# Side-chain swaps in a minibinder against a thioredoxin domain-containing protein

The target was a thioredoxin domain-containing protein from Nitrospirota.

Target sequence: MLGCDTAPESEATGNASVGTTPVLTEAPRIGHLAPDFVLTSLDGREVRLSDYRGHVVFLNFWATWCGPCKVEMPAIERLYREYRRQGFTILAVSADLEGPAVTRPYRDALGLTFTIAHDPEAVVMRLYGVRTLPVTFLVDREGVITHQIFGARDWQEPEARDGIRRLLQVR

Starting minibinder sequence: QNPETFASSEGATAGYKSPEEFLEFYEKELERLKKKFEGVENPEYEENYREVRELIEKVKKGADLSKLAGLIKQYAQLIRLRKPQ

Computed backbone of the complex, before any changes:
């Protein structure tokens, strides 16, 4: 009845000739390349995620009308100011339909200095499967998603800071 | 109503000169979204569209927009997050 079944050699892809592997495929999940995108920043500049290879990217999805988003923003700004010279980049992608008209005064009121980009049609948010706000993806220097955090967090907590520091120490 | 609201209406009317301007903008957005989902059955779209519609109607009947604007934005955003399927 209980057969001793050795695991078959099923996923052997020895015939696959390509150099890349499924691990390097784009997907909005931990262990995959973060899906690439292009958005326009609050200052009118093009923002392409794949241009940040070599950086740890804090990819944050938010909106000005999102209460919990506002609660976490001061801690995110402090995190940015502490680590920005160590290859730490924040891309804060706004869901605001009104775009810069609402995000610019929001940025100014909170004293935010990191990059704000706009996704008014929710194209990037759908690409990333974002259904609630806020959501944060941590992307390592090779463009791989290492963490996905749902909801607001105190990013000044030692555990959060340690997590960022560890990612920054990986080359 | 909705147990998972994360909207804040504080400042949500910023950039609009009047409640009427806000409602006109979001009425146009709802029409755009309705066309996007035309012919597609999507229960989440239908629920979120109903919620936005009800909130807009409350404001038209005298409810304080400054207290409802964030929810209007939230439900409209939830529609935008869905693929028409």
């Amino acid at each position: 009845m209980l057969g001793c079944d050795t695991a078959p050699e099923s996923e052997a892809t020895g015939n696959a000739s390509v150099g890349t592997t499924p691990v390097l495929t784009e997907a909005p999940r931990i262990g995959h390349l973060a899906p690439d995108f292009v958005l326009t920043s609050l200052d009118g500049r093009e923002v392409r995620l794949s241009d940040y290879r070599g950086h740890v990217v804090f990819l944050n999805f938010w909106a000005t009308w999102c209460g919990p988003c506002k609660v976490e923003m001061p801690a995110i700004e402090r995190l940015y100011r502490e680590y920005r010279r160590q290859g730490f980049t924040i891309l804060a992608v706004s869901a605001d339909l009104e775009g810069p008209a609402v995000t610019r005064p929001y940025r100014d009121a909170l004293g935010l200095t990191f990059t704000i980009a706009h996704d008014p049609e929710a194209v990037v948010m759908r690409l990333y499967g974002v259904r609630t706000l806020p959501v944060t993806f941590l992307v390592d220097r090779e463009g791989v998603i290492t963490h996905q955090i749902f909801g607001a967090r105190d990013w000044q907590e030692p555990e959060a800071r340690d997590g960022i520091r560890r990612l920054l120490q990986v080359r | 109503q909705n147990p998972e609201t994360f909207a804040s209406s504080e400042g949500a009317t910023a950039g609009y000169k009047s409640p009427e301007e806000f409602l006109e903008f979001y009425e146009k957005e709802l029409e755009r979204l309705k066309k996007k989902f035309e012919g597609v059955e999507n229960p989440e779209y239908e629920e979120n569209y109903r919620e936005v519609r009800e909130l807009i109607e409350k404001v038209k009947k005298g409810a304080d927009l400054s207290k409802l604007a964030g929810l209007i934005k939230q439900y409209a955003q939830l529609i935008r997050l869905r693929k028409p399927q």

All structures and effects on binding described here were computed, not measured, and may be mistaken.

1. The first candidate made two swaps in the binder, F6I in the N-terminal loop and Q74Y in helix 3, and predicted affinity rose sharply. Phe6 had rested against the target's Trp65, Thr132 and Leu133, whereas Ile6 formed a backbone-to-backbone hydrogen bond with target Gly67. Tyr74 stayed against Trp65 as the glutamine had, now offering it an aromatic ring. Either swap could have supplied the gain, and both were carried forward.

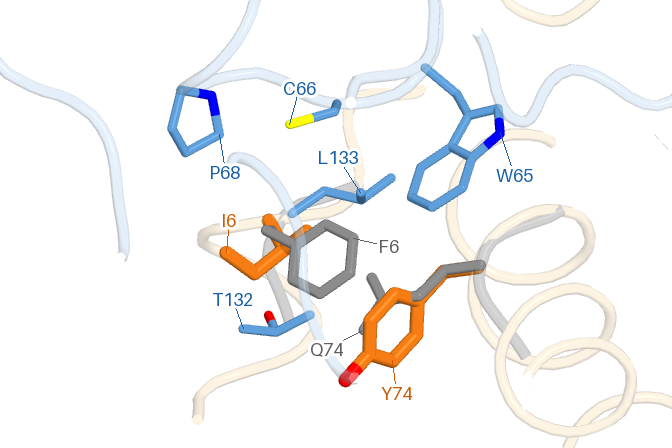
F6I and Q74Y near target Trp65, Thr132 and Leu133, with old side chains in gray, new ones in orange and target residues in blue. Throughout, dashed lines are the polar contacts of just the one model drawn; a bond that most other predictions lack is treated as absent in the text.

2. Combining S8Q in the loop, R32M in helix 1 and L81I in helix 3 gave a candidate that scored below the best design so far. Gln8 kept the backbone hydrogen bond with target Trp65, and Ile81 still lay against target Met125 and Arg131. Met32 gave up a salt bridge to target Glu121, but new contacts formed elsewhere, so the cause of the decline was unclear.

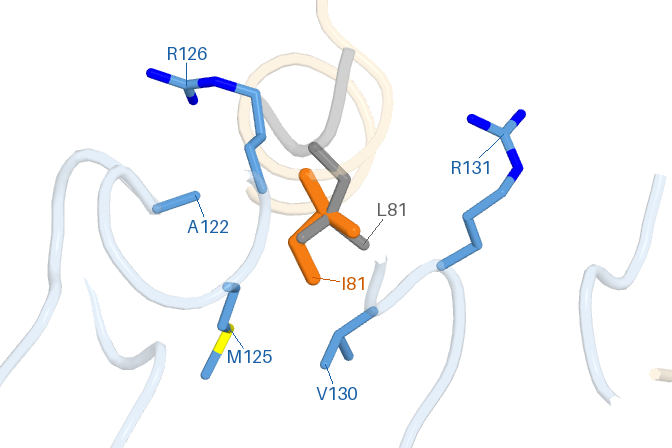
L81I beside target Ala122, Met125, Arg126, Val130 and Arg131.

3. Y16Q, Y74I and R82I together were predicted to be strongly deleterious. The binder's Tyr16, in the N-terminal loop, had touched and hydrogen-bonded to target Glu98, Tyr74 had met target Trp65, and Arg82, just past helix 3, had lain against target Arg131. The candidate could not be placed reliably on the target. Removing the tyrosines may have cost important support, though no single swap could be blamed.

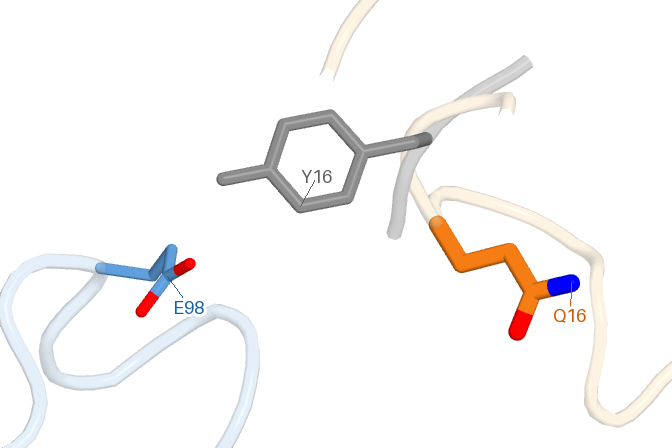
Y16Q near target Glu98, with the candidate laid onto the earlier design's pose.

4. With R82W alone, predicted affinity fell. The binder's Arg82 had held its positive charge close to that of target Arg131, but had also packed against it. Tryptophan removed both the repulsion and the packing, and only grazed target Arg126. Relieving a charge conflict was apparently not enough when the replacement found so little to touch.

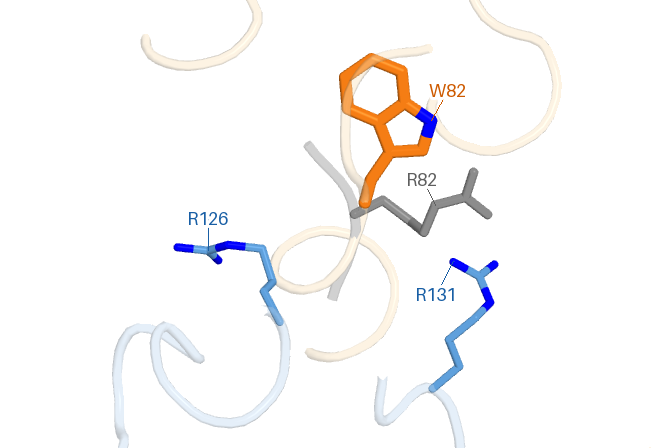
R82W beside target Arg126 and Arg131.

5. The loop swap S8F scored far below the best design so far. The binder's Ser8 had paired its backbone with that of target Trp65, and Phe8 lost this hydrogen bond and leaned on target Gly67 instead. Glutamine had preserved the bond in candidate 2, suggesting that the bulky ring was what disturbed it. A side chain can matter even where the contact runs through the backbone.

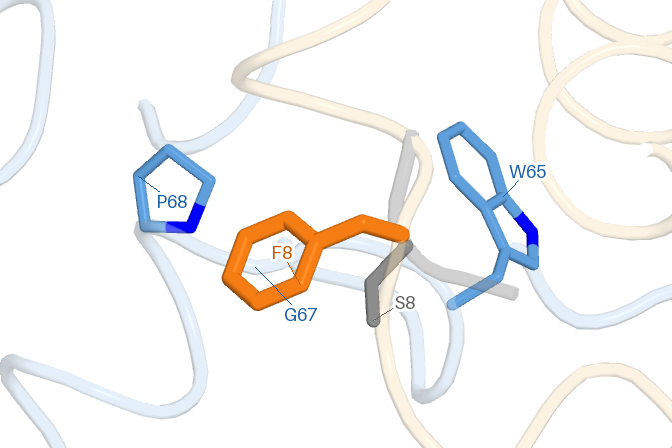
S8F near target Trp65, Gly67 and Pro68.

6. Q77F, in helix 3, was predicted to be beneficial. Gln77 had reached only the target's Trp65, while Phe77 also reached Ala95, Met125 and Leu133. These residues form a largely nonpolar patch, which a phenyl ring probably covered better than a polar amide could. Nearby, the binder's Arg80 gained a hydrogen bond to the backbone of target Pro120. This candidate became the best design so far.

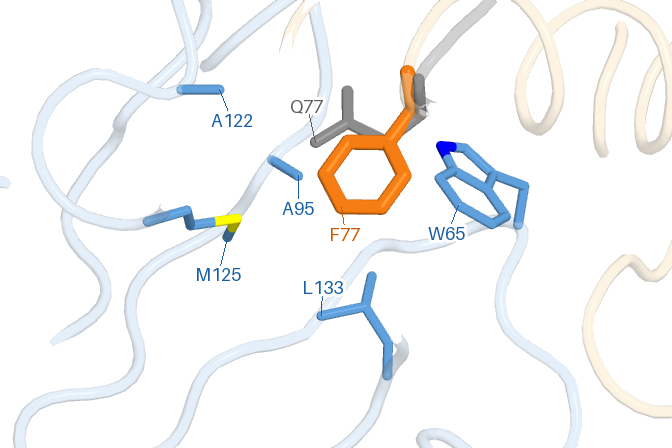
Q77F among target Trp65, Ala95, Met125 and Leu133.

7. L78Q, L81S and R82L changed the end of helix 3 and the following loop, and predicted affinity rose. All three faced target Arg131. Leu78 had hardly reached it, but Gln78 hydrogen-bonded to it through both backbone and side chain. Ser81 replaced nonpolar packing with a hydrogen bond, and Leu82 lay against the arginine without a competing positive charge. This mix plausibly suited arginine's polar tip and hydrocarbon stem, outweighing the loss of salt bridges from binder Arg32 and Lys36 to target Glu121. The swaps were kept as a set.

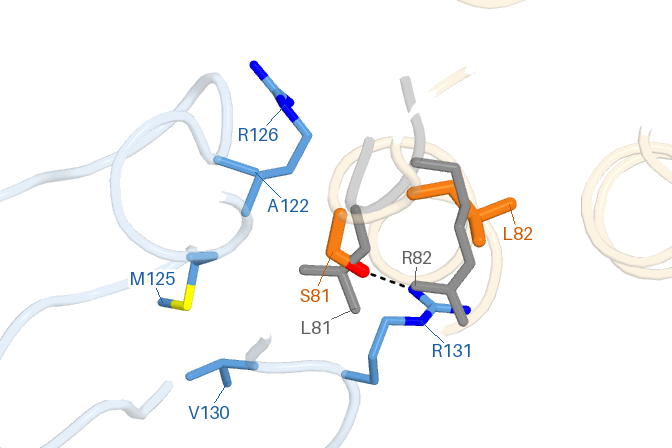
L81S and R82L near target Met125, Arg126, Val130 and Arg131.

8. Q78R was predicted to be neutral. The binder's Arg78 reproduced the glutamine's hydrogen bonds with target Arg131, and binder Phe77 gained a contact with that residue. The swap also brought like charges together, which may have cancelled any benefit. Gln78 stayed in place.

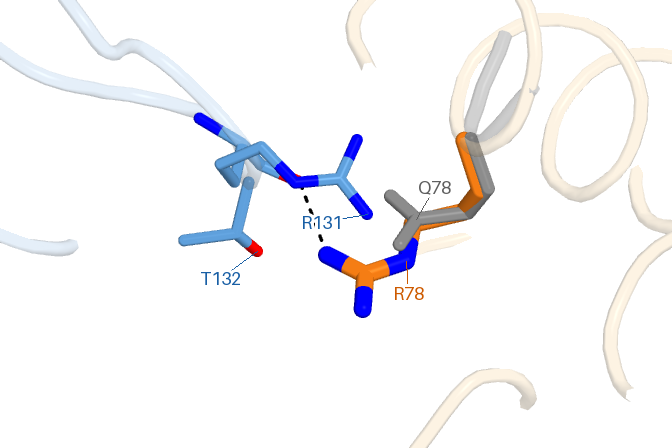
Q78R beside target Arg131 and Thr132.

9. Predicted affinity fell with S81E. Where Ser81 had offered a hydrogen bond, Glu81 packed against target Arg131 and formed a salt bridge with it. However, the backbone of binder Gln78 lost its bond to Arg131, binder Arg80 lost its bond to target Ala95, and binder Phe25 parted from target Glu98. Fitting in the longer side chain may have cost more than the charge pair returned.

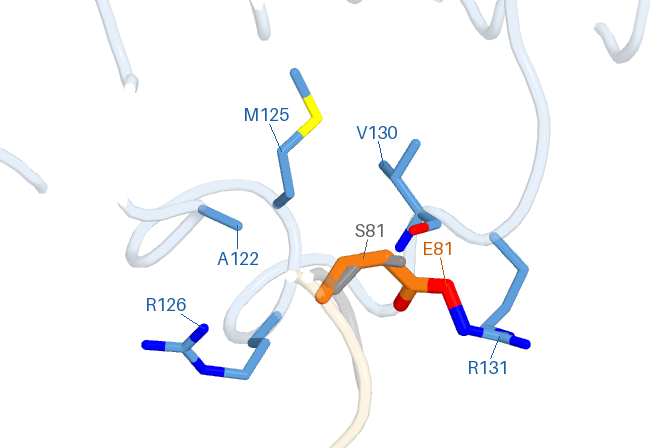
S81E near target Met125, Arg126, Val130 and Arg131.

10. E29R reversed a charge in helix 1 and scored about level with the best design so far. Arg29 rested on target Leu97 just as Glu29 had. A leucine can pack against the hydrocarbon portion of either side chain, which probably explained the indifference to charge. The swap was not kept.

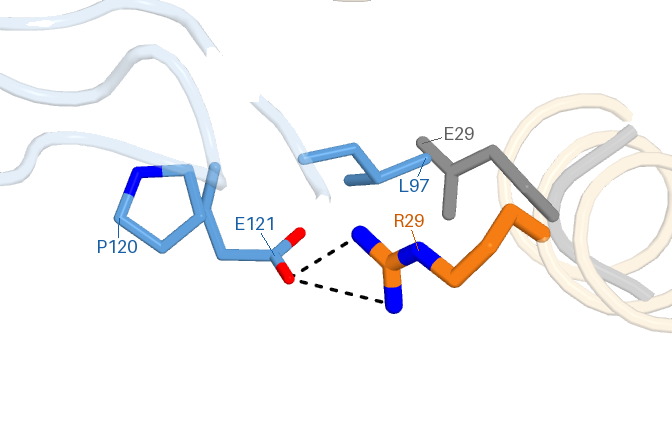
E29R near target Leu97, Pro120 and Glu121.

11. At the same position, E29N left predicted affinity essentially unchanged. The shorter, uncharged Asn29 still reached target Leu97. Meanwhile, target Glu121 regained its salt bridge with binder Arg32 and lost contact with binder Arg80. Position 29 thus appeared to accept acidic, basic and neutral side chains, and Glu29 was retained.

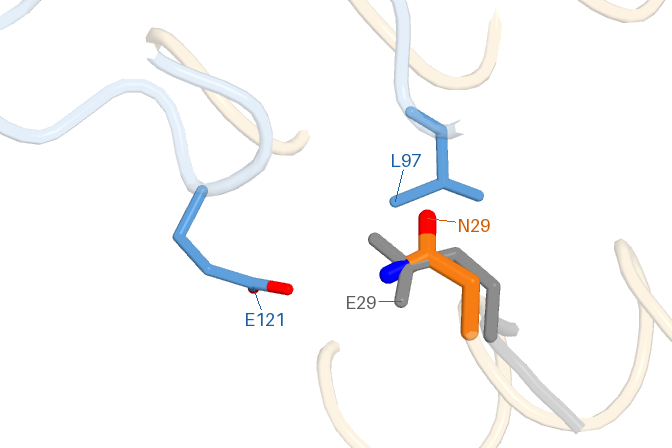
E29N near target Leu97 and Glu121.

12. The combination of A14E, P19D and Q78R was predicted to be neutral. In the binder's loop, Glu14 only brushed target Val102, as alanine had, and position 19 in helix 1 made no lasting target contact before or after. Arg78 again kept the hydrogen bonds to target Arg131 while placing a like charge beside it. The added acids seemed too peripheral to matter, and none of the swaps was adopted.

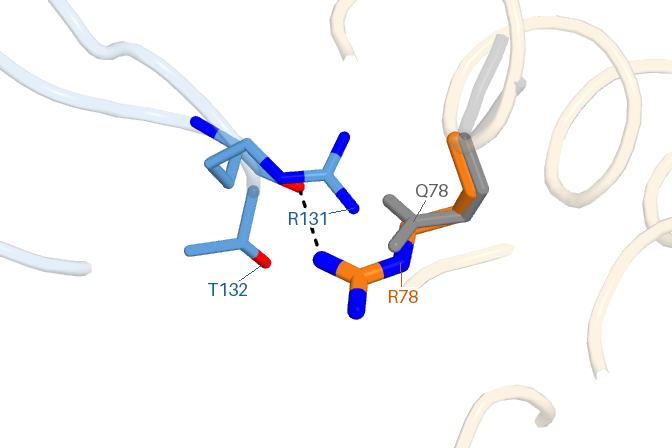
Q78R with target Arg131 and Thr132.

13. A candidate carrying E29N, K73I and L82S scored far below the best design so far. In helix 3, Lys73 had lain against target Trp65 and formed a salt bridge with target Glu98, and Ile73 kept only the Trp65 contact. Ser82 gave up the leucine's packing on target Arg131. The whole binder shifted, and its Tyr26 and Tyr74 lost their packing on Glu98 and Trp65, respectively. Since E29N alone had been neutral, suspicion fell on the other two swaps.

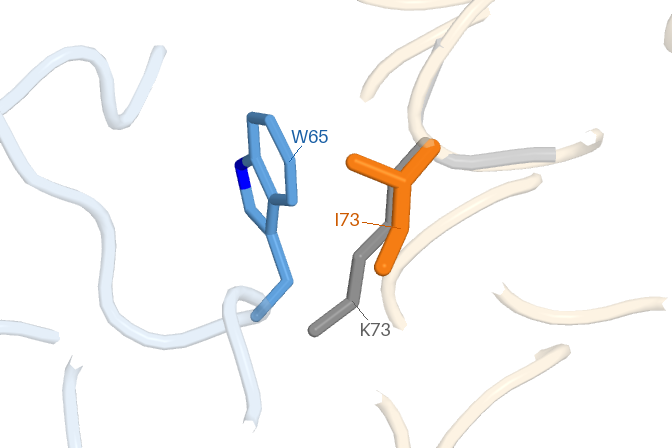
K73I beside target Trp65, with the old binder laid onto the new pose.

14. Predicted affinity dropped steeply with A14G, Y74F and F77H. Gly14 lost a marginal contact with target Val102, and Phe74 still met target Trp65. His77 touched the target's Trp65 and Met125 and hydrogen-bonded to the backbone of Arg131, but no longer reached Ala95 or Leu133. A smaller, more polar ring on that nonpolar patch was a likely cause, although a more flexible loop or the missing tyrosine hydroxyl could have contributed.

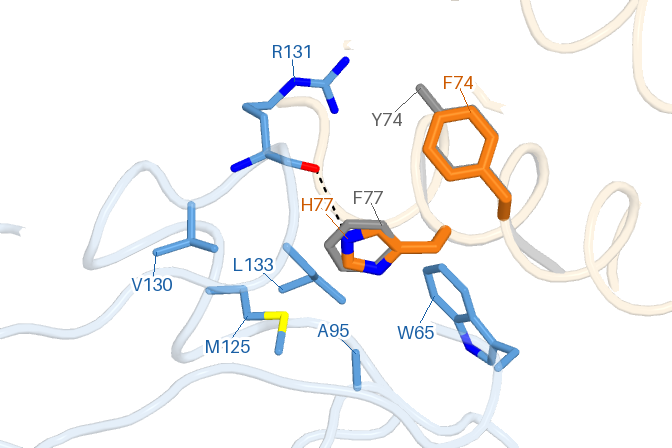
F77H and Y74F among target Trp65, Ala95, Met125, Arg131 and Leu133.

15. On its own, K73M was predicted to be strongly deleterious. No reliable bound arrangement emerged, so the new contacts could not be read. Methionine resembles the flexible stem of lysine and might still have packed against target Trp65, but it has no charge to pair with target Glu98. Together with the isoleucine in candidate 13, this pointed to the salt bridge of binder Lys73 as an anchor.

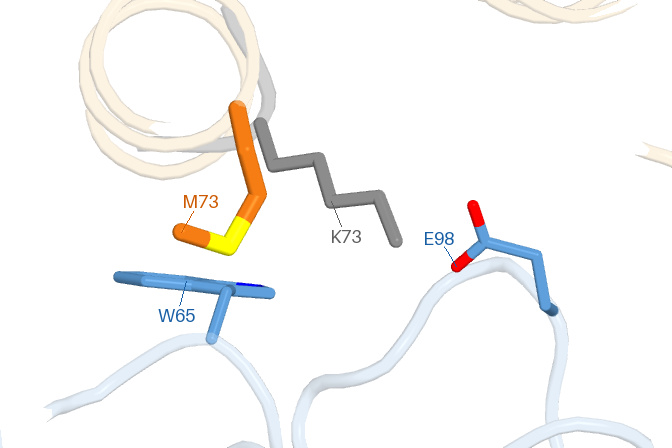
K73M near target Trp65 and Glu98, with the candidate laid onto the earlier design's pose.

16. R32K, S81Q and L82P together scored far below the best design so far. Binder position 32 made no stable target contact with either side chain. Gln81 exchanged the serine's hydrogen bond to target Arg131 for glancing contacts, Pro82 lost the leucine's packing there, and the backbone of binder Gln78 also let go. The hold around Arg131 seemed to have loosened broadly, perhaps because glutamine was too long or proline too restrictive for the backbone.

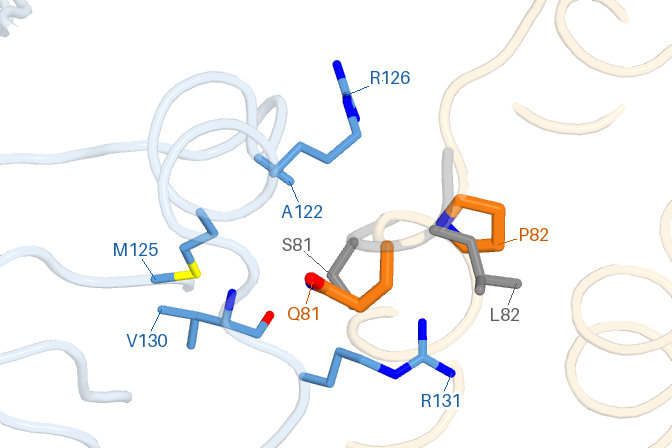
S81Q and L82P near target Ala122, Met125, Arg126, Val130 and Arg131.

17. With F25H in helix 1, E44D in helix 2 and K83M in the C-terminal loop, predicted affinity held about steady. His25 kept contact with target Leu97 but not Glu98, Asp44 lost the glutamate's salt bridge to target Arg131, and Met83 lay against target Arg126 as lysine had. Binder Gln78 also lost its backbone bond to Arg131. Either these contacts were individually dispensable or their loss was offset, perhaps because binder Lys36 no longer sat near the like charge of Arg126. The swaps were not carried forward.

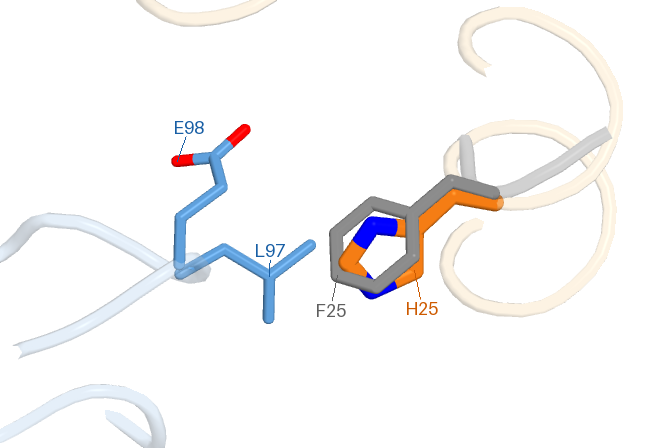
F25H beside target Leu97 and Glu98.

18. I6M, A14S and F77R were predicted to be strongly deleterious as a group. Met6 kept the backbone bond with target Gly67 and added packing on Trp65, Cys66, Pro68 and Leu133, while Ser14 remained at the fringe of target Val102. Arg77 gained a hydrogen bond to the backbone of target Arg131 but lost contact with Met125. Placing a charge on the nonpolar patch was the most plausible cost, echoing the histidine in candidate 14, though neither swap was tried alone.

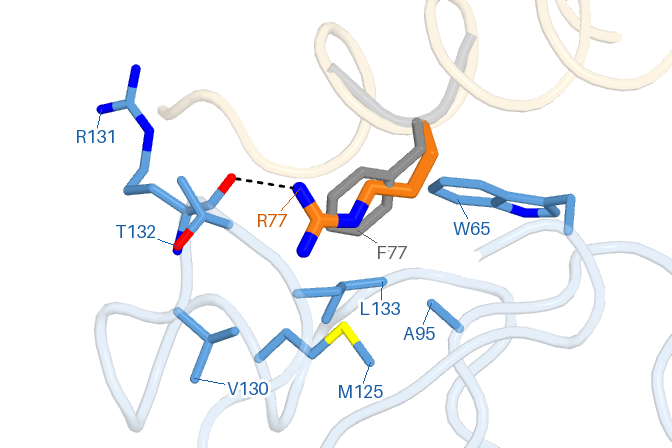
F77R among target Trp65, Ala95, Met125, Arg131 and Leu133.

The best design overall was candidate 7, which carried F6I, Q74Y, Q77F, L78Q, L81S and R82L. Its predicted affinity was far above that of the starting design, and its interface was modelled with confidence.

Final sequence: QNPETIASSEGATAGYKSPEEFLEFYEKELERLKKKFEGVENPEYEENYREVRELIEKVKKGADLSKLAGLIKYYAFQIRSLKPQ

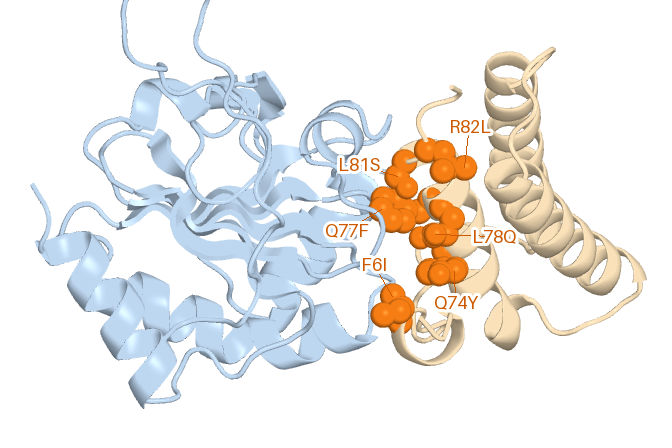
The whole final complex, with the target in pale blue, the binder in pale orange and the side chains that differ from the start as orange spheres.

Against this target, the predictions favored an interface built on the binder's helix 3. They preferred a nonpolar aromatic ring at position 77, covering target Trp65, Ala95, Met125 and Leu133, and a positively charged lysine at 73, paired with target Glu98. The binder's Tyr16 and Tyr26 also hydrogen-bonded to Glu98, and its Arg80 bonded to the target's backbone, although their separate contributions were not tested. Binder Tyr74 and Ile6 were favored as a pair, with Ile6 and a small Ser8 holding the loop backbone against target Gly67 and Trp65. Around target Arg131, the preferred set was a hydrogen-bonding side chain at 78, a small polar one at 81 and leucine at 82.

The predictions argued against removing the charge at binder position 73, placing bulky rings at 8 or 82, and, less directly, putting polar or charged residues at 77. Longer polar side chains at 81 also fared poorly, even one that made a salt bridge. Position 29 tolerated varied side chains, and changes at 19, 25, 44 and 83 made little predicted difference in the combinations tried.